The binder covers a mainly helical surface of its target, a DNA polymerase III delta N-terminal domain-containing protein from the Microgenomates group. Exposed leucine, isoleucine and tyrosine side chains lie among charged residues there, and a neighbouring patch includes a tryptophan on a strand. The starting design, a 75-residue minibinder, lays helices 2 and 3 against the helical surface and reaches the neighbouring patch with the loop after helix 1.

Target sequence: MLYIFHGDDLFHSREAHQNFLDQLKDKEIMRQESKDFNFDKLNLFVNSPSLFQNARVLALYNPFSLTKGQLEKLSSLIKENQYVDTIIWQDRPLRQNEISLFGSAKVQKFPLDKKLFSCLNSLKPRNHRSFAEIYLKVVKQEPFELVFFWFKNRLRQNLSSFSPFPPEKLKLCYLSLIDLDYQIKTGTLVETKENALLNLLFNLMS

Starting binder sequence: MRSFKEILEKFPPDAFSLDFAIDEFIDEFVEEIKNLSPEEVREMRIGLFDEILDSDSGDPEKIFEKYKKIYGKKK

Backbone model:
Amino acid sequence: MLYIFHGDDLFHSREAHQNFLDQLKDKEIMRQESKDFNFDKLNLFVNSPSLFQNARVLALYNPFSLTKGQLEKLSSLIKENQYVDTIIWQDRPLRQNEISLFGSAKVQKFPLDKKLFSCLNSLKPRNHRSFAEIYLKVVKQEPFELVFFWFKNRLRQNLSSFSPFPPEKLKLCYLSLIDLDYQIKTGTLVETKENALLNLLFNLMS
Amino acid sequence: MRSFKEILEKFPPDAFSLDFAIDEFIDEFVEEIKNLSPEEVREMRIGLFDEILDSDSGDPEKIFEKYKKIYGKKK
Repeated sequence: MLYIFHGDDLFHSREAHQNFLDQLKDKEIMRQESKDFNFDKLNLFVNSPSLFQNARVLALYNPFSLTKGQLEKLSSLIKENQYVDTIIWQDRPLRQNEISLFGSAKVQKFPLDKKLFSCLNSLKPRNHRSFAEIYLKVVKQEPFELVFFWFKNRLRQNLSSFSPFPPEKLKLCYLSLIDLDYQIKTGTLVETKENALLNLLFNLMS
Repeated sequence: MRSFKEILEKFPPDAFSLDFAIDEFIDEFVEEIKNLSPEEVREMRIGLFDEILDSDSGDPEKIFEKYKKIYGKKK
């Protein structure tokens, strides 16, 4: 059976994928990510007789980063060995032609709300009013844990790439988010978590 | 307690999995030691993230072993 988890909501797709694999812990699982795909090992795993006759599980991470030729090889291998459960996790939404490459699959998509993306994209220097207007709506509509995750993710991306913020200020803000997470977990935060996050991001934008 | 590699292997290979694996590792270490004050846990957490962010090409496992030795002396 083929299962596909994909979409922009990496928080929920990661959680769903991990929960699914946890239910399969009594099975023989081979994990491979696109950077380290070894087709000889894949062939050996799916074609070898199992001593225990247990179902085998192939867990593939980001296979759509492979070349077109490698994807075609992978598709053929999976289609020829459907008695092996194959679980694909992809860190982006897949197009219909990408999904159909592998034939019949149980597909779960994890879309991210466009208003949350708008909020993340409004985080830029001296944009306090526009940011706050979007932020206050988003924190009422979305679980805080999702919102907090995505701001940590945005800052983490900015730390390793181009950023509209000074690098030192950005790092200090990110470490402050890590500390805020601890205060929330331990119940030592003296203000609301939504306001605490807003204040940290306001300081970053100043 | 599990090694950081064992914890990380349970997650998809993305940047968020590293942060979640760090948090899970710290939680297991704090539970094992039991003698760390809340302030020490806070300081350890911040220092660990700070050092990992500075060491883009560094080995996170070596950084974890360093912090285990520093805070493990109380046990």

All structures and binding effects here are inferred by computation, and none is observed experimentally. Each mutant is made from, and compared with, the baseline, meaning the best design so far.

## Mutant 1

Changing Asp19 to Gln, Asp50 to Glu and Leu53 to Met likely makes the binder much looser than the baseline. The mutant has no reliable pose. In the baseline, Asp19 and Asp50 form salt bridges with target Arg156 and Lys171 respectively, while Leu53 nestles among Arg156, Leu159, Lys171 and Tyr174. Flexible methionine may fit there less well, but the edits cannot be separated. The baseline stays.

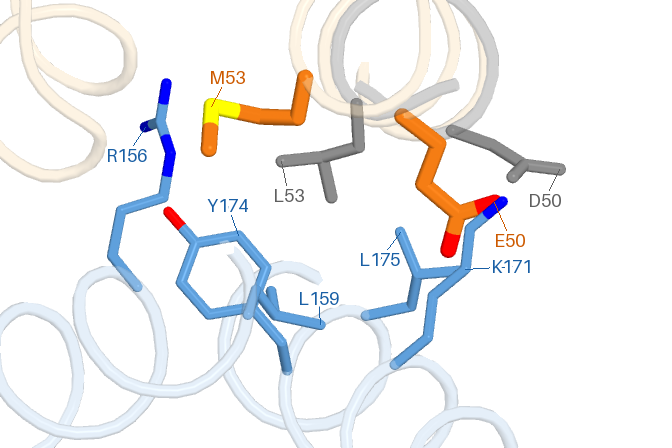
Leu53 to Met and Asp50 to Glu, laid onto the baseline pose near target Lys171, Tyr174 and Leu175, with old side chains gray, new ones orange and target residues blue. Here and below, any dashes link polar atoms that lie close in one sampled model; the description keeps to bonds found in a majority of the models.

## Mutant 2

With Phe20 to Gln and Asp50 to Lys, the mutant is predicted to perform better against the target than the baseline. On helix 2, Phe20 rests against target Arg14 and Phe149, whereas Gln20 hydrogen bonds to Arg14, plausibly a better match for that polar group. On helix 3, Lys50 gives up the salt bridge to target Lys171 but still touches Leu175, so that bridge seems dispensable. Both edits carry forward.

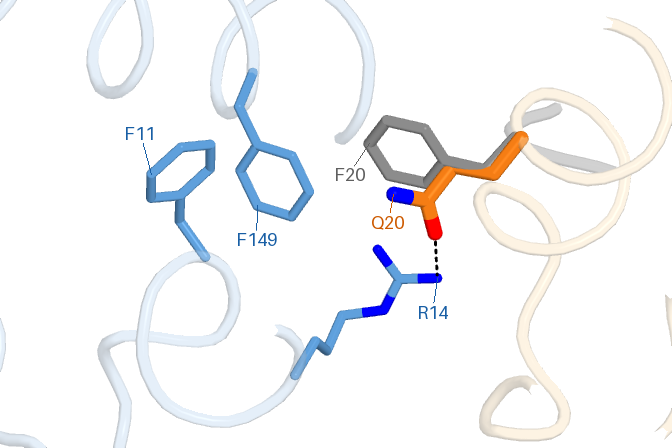
Phe20 to Gln beside target Phe11, Arg14 and Phe149.

## Mutant 3

The edits are Glu9 to Trp, Pro12 to Met, Phe16 to Leu and Ile46 to His. Predicted outcome: a large loss of affinity. Trp9 replaces a backbone hydrogen bond to target Arg31 with packing against Arg31 and Glu33, and Met12 adds target Arg14 and His17 to its neighbours. Leu16 keeps target Phe149 but trades Lys152 for Arg14 and Asn153, while position 46 shifts from target Asp179 to Leu175. Losing proline's rigidity in the loop might outweigh the added packing. No edit is kept.

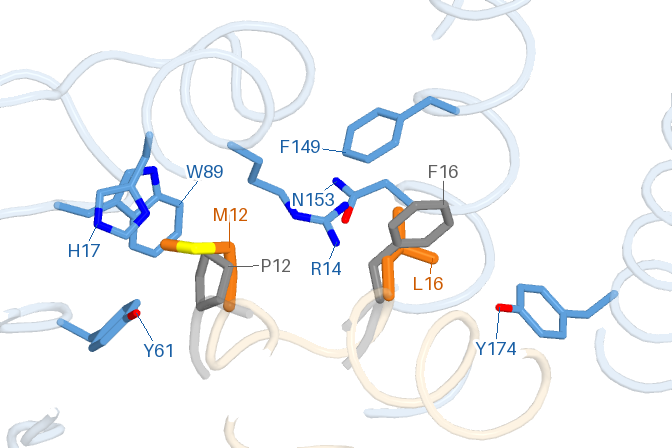
Phe16 to Leu and Pro12 to Met among target Arg14, Tyr61, Trp89 and Phe149.

## Mutant 4

Ile22 to Met and Phe49 to Ala are under evaluation, and the resulting binder is modelled as looser than the baseline. Phe49 lies against target Ile178, which alanine hardly reaches. Met22 makes a new contact with Ile178, but binder Arg45 loses both its packing and its hydrogen bond there. Removing the ring probably leaves this hydrophobic spot poorly covered. The baseline stands.

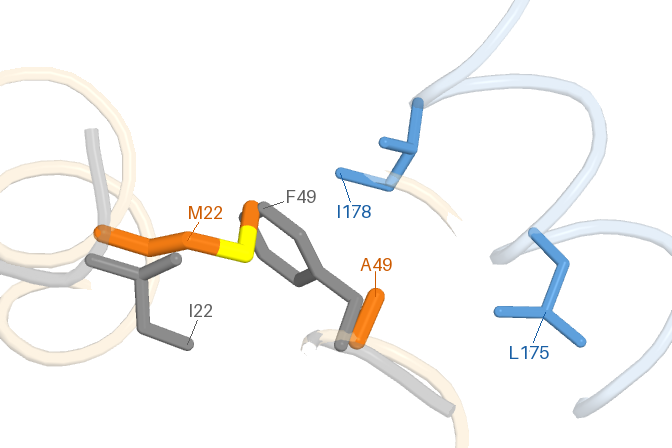
Phe49 to Ala and Ile22 to Met near target Leu175 and Ile178.

## Mutant 5

If Asp14 to Thr, Asp27 to Asn and Arg45 to Tyr are applied, binding is expected to fall sharply. Thr14 exchanges a salt bridge with target Arg14 for contact with Trp89, and Asn27 loses a faint contact with Lys185. Tyr45 still covers target Ile178 and Tyr182 and hydrogen bonds to Lys185, but lacks arginine's bridge to Asp181 and its bond to the Ile178 backbone. Those polar links may be the costlier loss. The edits are dropped.

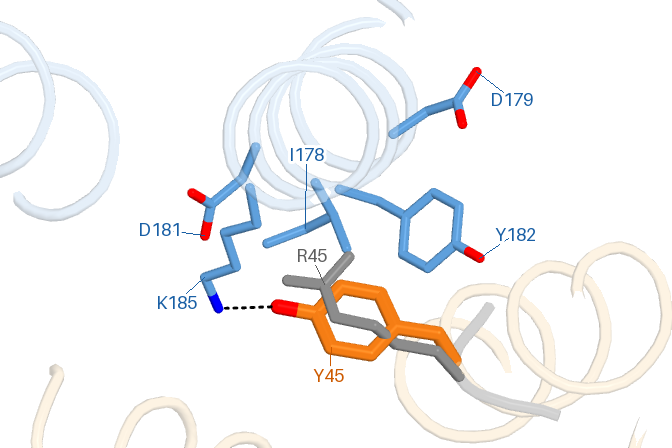
Arg45 to Tyr among target Ile178, Asp181, Tyr182 and Lys185.

## Mutant 6

Pro13 to Ile with Ile46 to Lys is predicted to give a far looser binder than the baseline. Pro13 normally meets target Glu33 and Tyr61, and Ile46 meets Asp179. Lysine might seem a natural partner for that aspartate, but the mutant cannot be placed with confidence, so no new contact explains the result. Neither edit is retained.

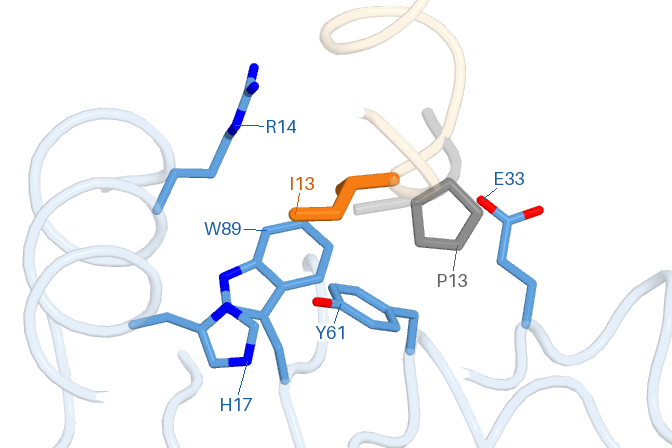
Pro13 to Ile near target Glu33, Tyr61 and Trp89.

## Mutant 7

The mutant carrying Glu9 to Ser, Asp14 to Glu, Phe16 to Tyr and Leu53 to Glu is computed to perform far worse than the baseline. No dependable complex emerges. In the baseline, the first three positions contact target Arg31, Arg14, and Phe149 with Lys152, respectively. Leu53 sits against target Arg156, Tyr174 and Leu175, where burying a carboxylate could be expensive. The baseline is unchanged.

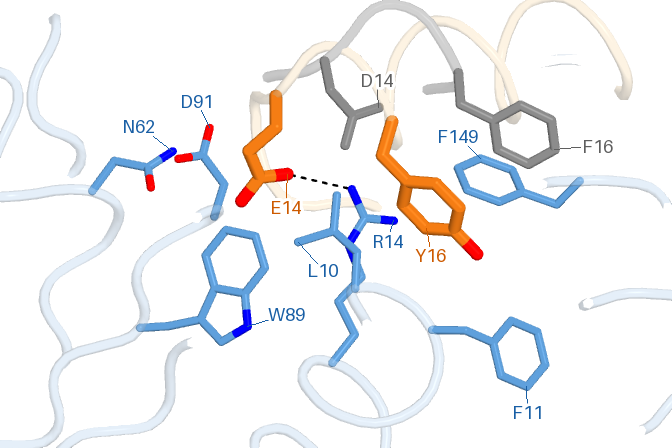
Asp14 to Glu and Phe16 to Tyr near target Arg14, Trp89 and Phe149.

## Mutant 8

Helix 2 receives Ala15 to Tyr, Phe16 to Val, Asp19 to Leu and Asp23 to Glu. Predicted outcome: a gain of affinity. Asp23 sits near the like charge of target Asp181. One carbon longer, Glu23 forms salt bridges with target Lys152 and Arg156, hydrogen bonds to Tyr174 and touches Ile178. It thereby takes over the polar partners of binder Asp19, while Leu19 lies along target Arg156.

Tyr15 reaches target Leu159 and Ser160, where alanine meets Arg156, and position 16 moves from target Phe149 and Lys152 to Arg156 and Gln157. A better-placed acid with packing around it probably explains the gain, although binder Asp14 loses its bridge to target Arg14. All four edits enter the baseline.

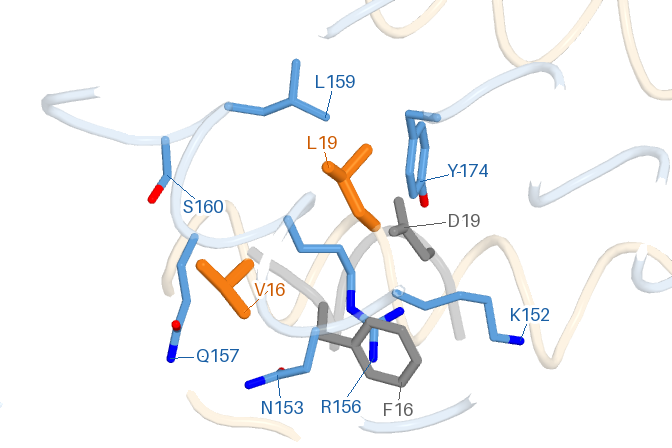
Phe16 to Val and Asp19 to Leu near target Arg156, Gln157 and Tyr174.

## Mutant 9

The test is of Pro38 to Leu, Ile52 to Met and Lys74 to Tyr, and the predicted result is a much looser binder than the baseline. Pro38 only grazes target Tyr182, and the other two positions make no lasting contact. With no trustworthy pose for the mutant, the contacts leave the loss unexplained. The set is discarded.

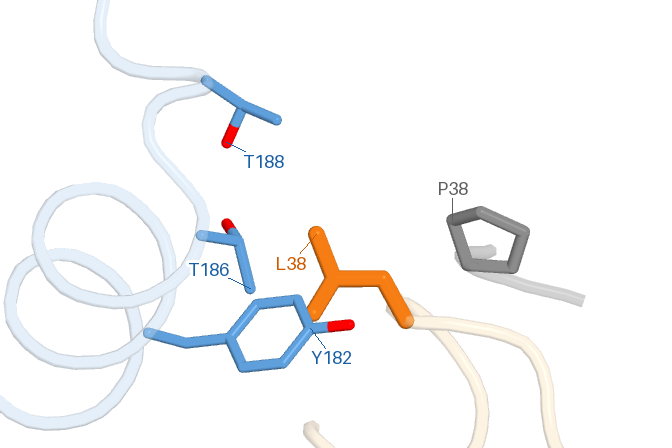
Pro38 to Leu, laid onto the baseline pose near target Tyr182, Thr186 and Thr188.

## Mutant 10

If the binder takes Ser17 to Gly, Ile22 to Met and Pro38 to Leu, predicted binding goes up. Leu38 settles against target Tyr182 and Thr186, extending the reach of helix 3 beyond that of proline. Gly17 loses a marginal contact with target Arg14, and position 22 stays off the interface. Elsewhere, binder Arg45 gains a bridge to target Asp181, and binder Leu53 gains contact with target Leu159.

Leucine's extra packing is a plausible contributor, but the same edit appears in mutant 9, so its effect seems to depend on its companions. All three edits carry forward.

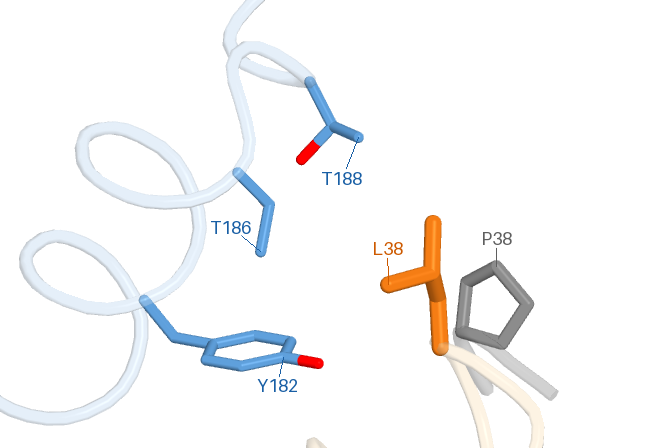
Pro38 to Leu beside target Tyr182, Thr186 and Thr188.

## Mutant 11

Phe25 to Tyr, Val41 to Ile and Ser57 to Pro are predicted to leave the binder neither tighter nor looser than the baseline. Positions 25 and 57 have no steady partner before or after. Ile41 meets target Tyr182 as valine does, suggesting room for either branched side chain, though binder Leu38 loses target Thr186. The baseline is retained.

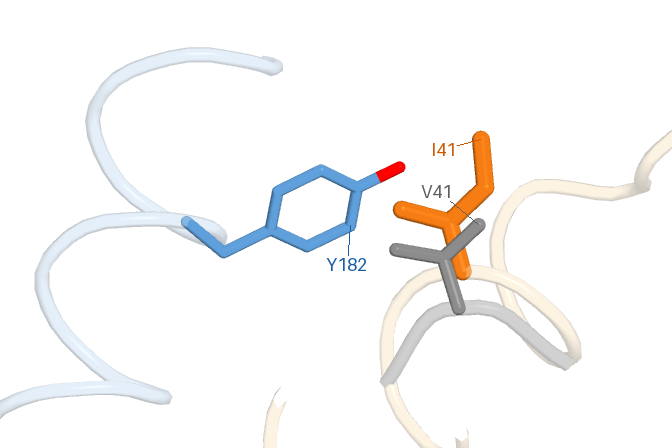
Val41 to Ile beside target Tyr182.

## Mutant 12

Against the target, the mutant with Ile46 to Leu and Asp54 to Asn is expected to perform far worse than the baseline. Leu46 preserves contact with target Asp179, but neutral Asn54 cannot keep the salt bridge to Lys171. Binder Arg45 also loses target Asp181, and binder Leu53 loses target Leu159. The missing charge pairs probably matter, however conservative the edits look. Both are set aside.

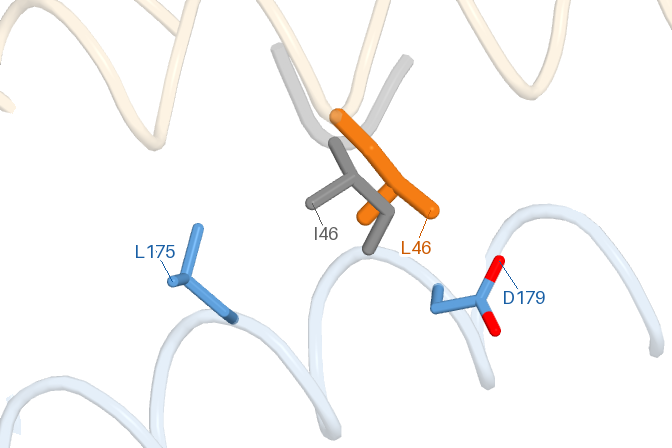
Ile46 to Leu near target Leu175 and Asp179.

## Mutant 13

The edits are Phe11 to Tyr and Tyr15 to Thr. Predicted outcome: a loss of affinity. In the binder's loop, Tyr11 turns a glancing contact with target Arg14 into a hydrogen bond. The shorter Thr15 keeps target Ser160 but no longer reaches Leu159, and binder Leu38 slips off target Thr186. The new bond apparently does not repay the lost packing. The baseline stays.

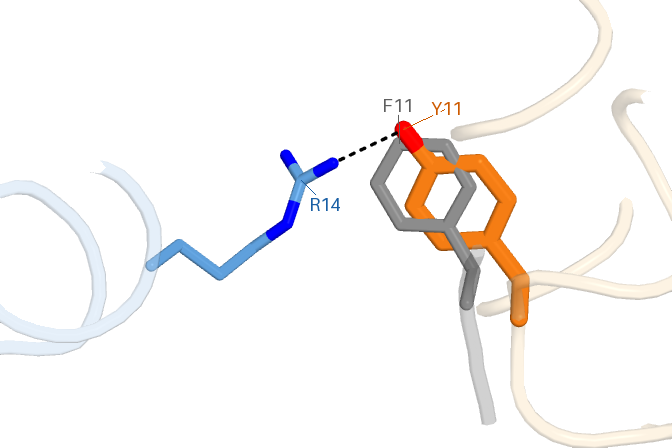
Binder Phe11 to Tyr beside target Arg14.

## Mutant 14

Under evaluation are Pro13 to Arg and Glu23 to Gln, and the resulting binder is computed to be far looser than the baseline. Arg13 loses proline's contact with target Glu33 despite offering the opposite charge. Gln23 hydrogen bonds to target Arg156 and Asp181, but forfeits the bridges to Lys152 and Arg156 and the bond to Tyr174. Binder Arg45 loses its salt bridge too. An amide seems a poor substitute for an acid at this basic site. Neither edit is kept.

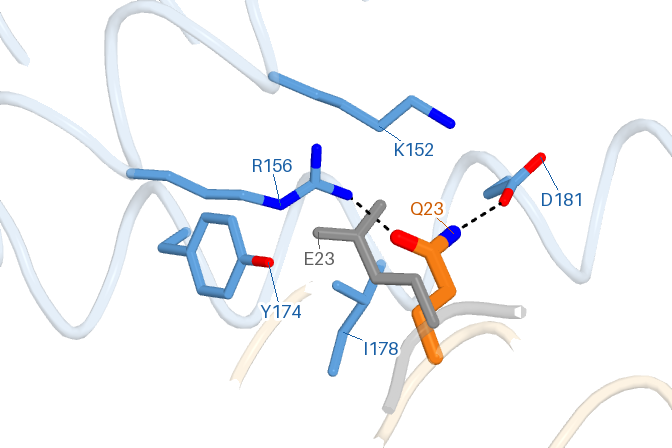
Glu23 to Gln among target Lys152, Arg156, Tyr174 and Asp181.

## Mutant 15

If Phe11 to Glu, Glu23 to Gln, Arg42 to Thr and Arg45 to Met are applied, modelled binding drops steeply. The mutant's placement is uncertain. Binder Phe11 only brushes target Arg14 in the baseline, but the other edits remove the charges that pair with target Lys152, Arg156, Asp179 and Asp181. Losing these together is a reasonable explanation. The baseline holds.

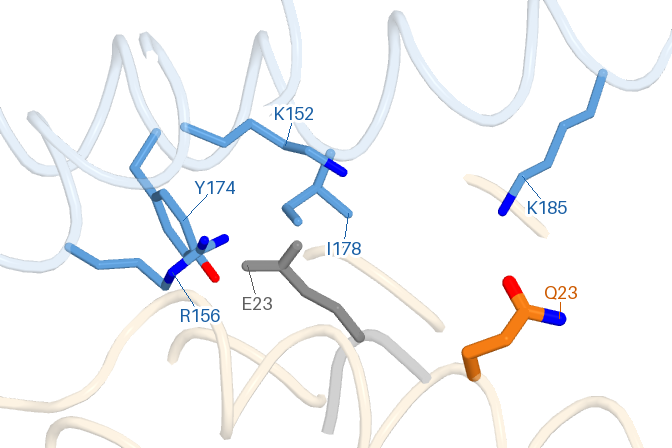
Glu23 to Gln near target Lys152, Arg156, Tyr174 and Ile178.

## Mutant 16

Glu9 to Arg, Lys10 to Glu, Phe49 to Trp and Leu53 to Ile are expected to make the binder much looser than the baseline. Position 9 remains without a steady partner, and Glu10 loses a weak contact with target Gln18. Trp49 keeps target Tyr174 and Ile178, while Ile53 loses Leu159. Binder Arg45 also loses its links to target Asp181 and the Ile178 backbone. The bulkier ring and altered branching may unseat helix 3. The edits are dropped.

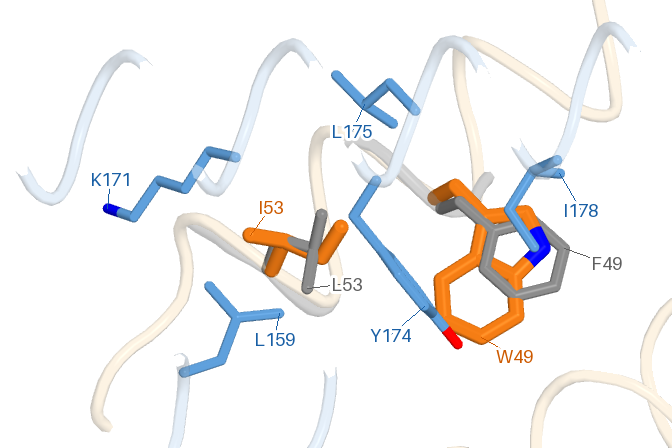
Leu53 to Ile and Phe49 to Trp among target Leu159, Tyr174, Leu175 and Ile178.

## Mutant 17

With Glu9 to Arg and Leu19 to Ile, the mutant is predicted to perform far worse than the baseline. Arg9 gains a backbone hydrogen bond to target Arg31, and Ile19 retains leucine's partners, Arg156 and Tyr174. However, binder Tyr15, Val16 and Phe49 lose target Leu159, Gln157 and Tyr174, respectively. Branching close to the backbone may shift helix 2, though Arg9 could also be responsible. The baseline stands.

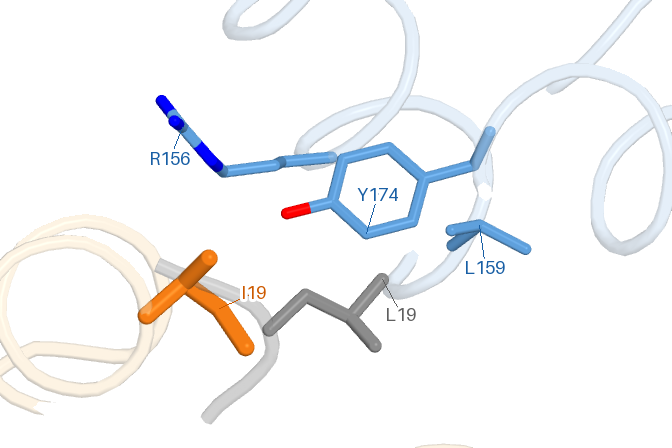
Leu19 to Ile near target Arg156, Leu159 and Tyr174.

## The best design

Mutant 10 is the best overall and is predicted to bind far better than the start. It carries Ala15 to Tyr, Phe16 to Val, Ser17 to Gly, Asp19 to Leu, Phe20 to Gln, Ile22 to Met, Asp23 to Glu, Pro38 to Leu and Asp50 to Lys. Its interface is modelled with confidence.

Final binder sequence: MRSFKEILEKFPPDYVGLLQAMEEFIDEFVEEIKNLSLEEVREMRIGLFKEILDSDSGDPEKIFEKYKKIYGKKK

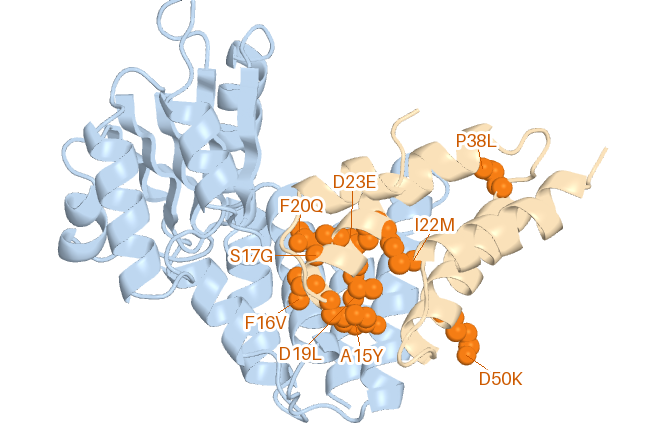
The whole final complex, with the target pale blue, the binder pale orange and side chains that differ from the start as orange spheres.

## What the predictions favor

Every mutant combines edits, so preferences at single positions are inferences. On binder helix 2, the predictions favor glutamate at 23, long enough to pair with target Lys152 and Arg156. Nearby they favor packing from a large ring at 15, valine at 16, leucine at 19 and glutamine at 20, covering the target from Arg156 to Ser160.

On helix 3, they favor Phe49 and Leu53 over the hydrophobic patch of target Leu159, Tyr174, Leu175 and Ile178, with aliphatic side chains at 38 and 41 against target Tyr182. Binder Arg42, Arg45 and Asp54 supply the opposite charges for target Asp179, Asp181 and Lys171, respectively.

The changes to avoid appear to be neutralizing those charge pairs or Glu23, shrinking the rings at 15 and 49, and replacing Ile46 or the loop prolines at 12 and 13. Even close substitutes, such as isoleucine at 19 or 53 and tryptophan at 49, occur only in mutants predicted to bind much more weakly.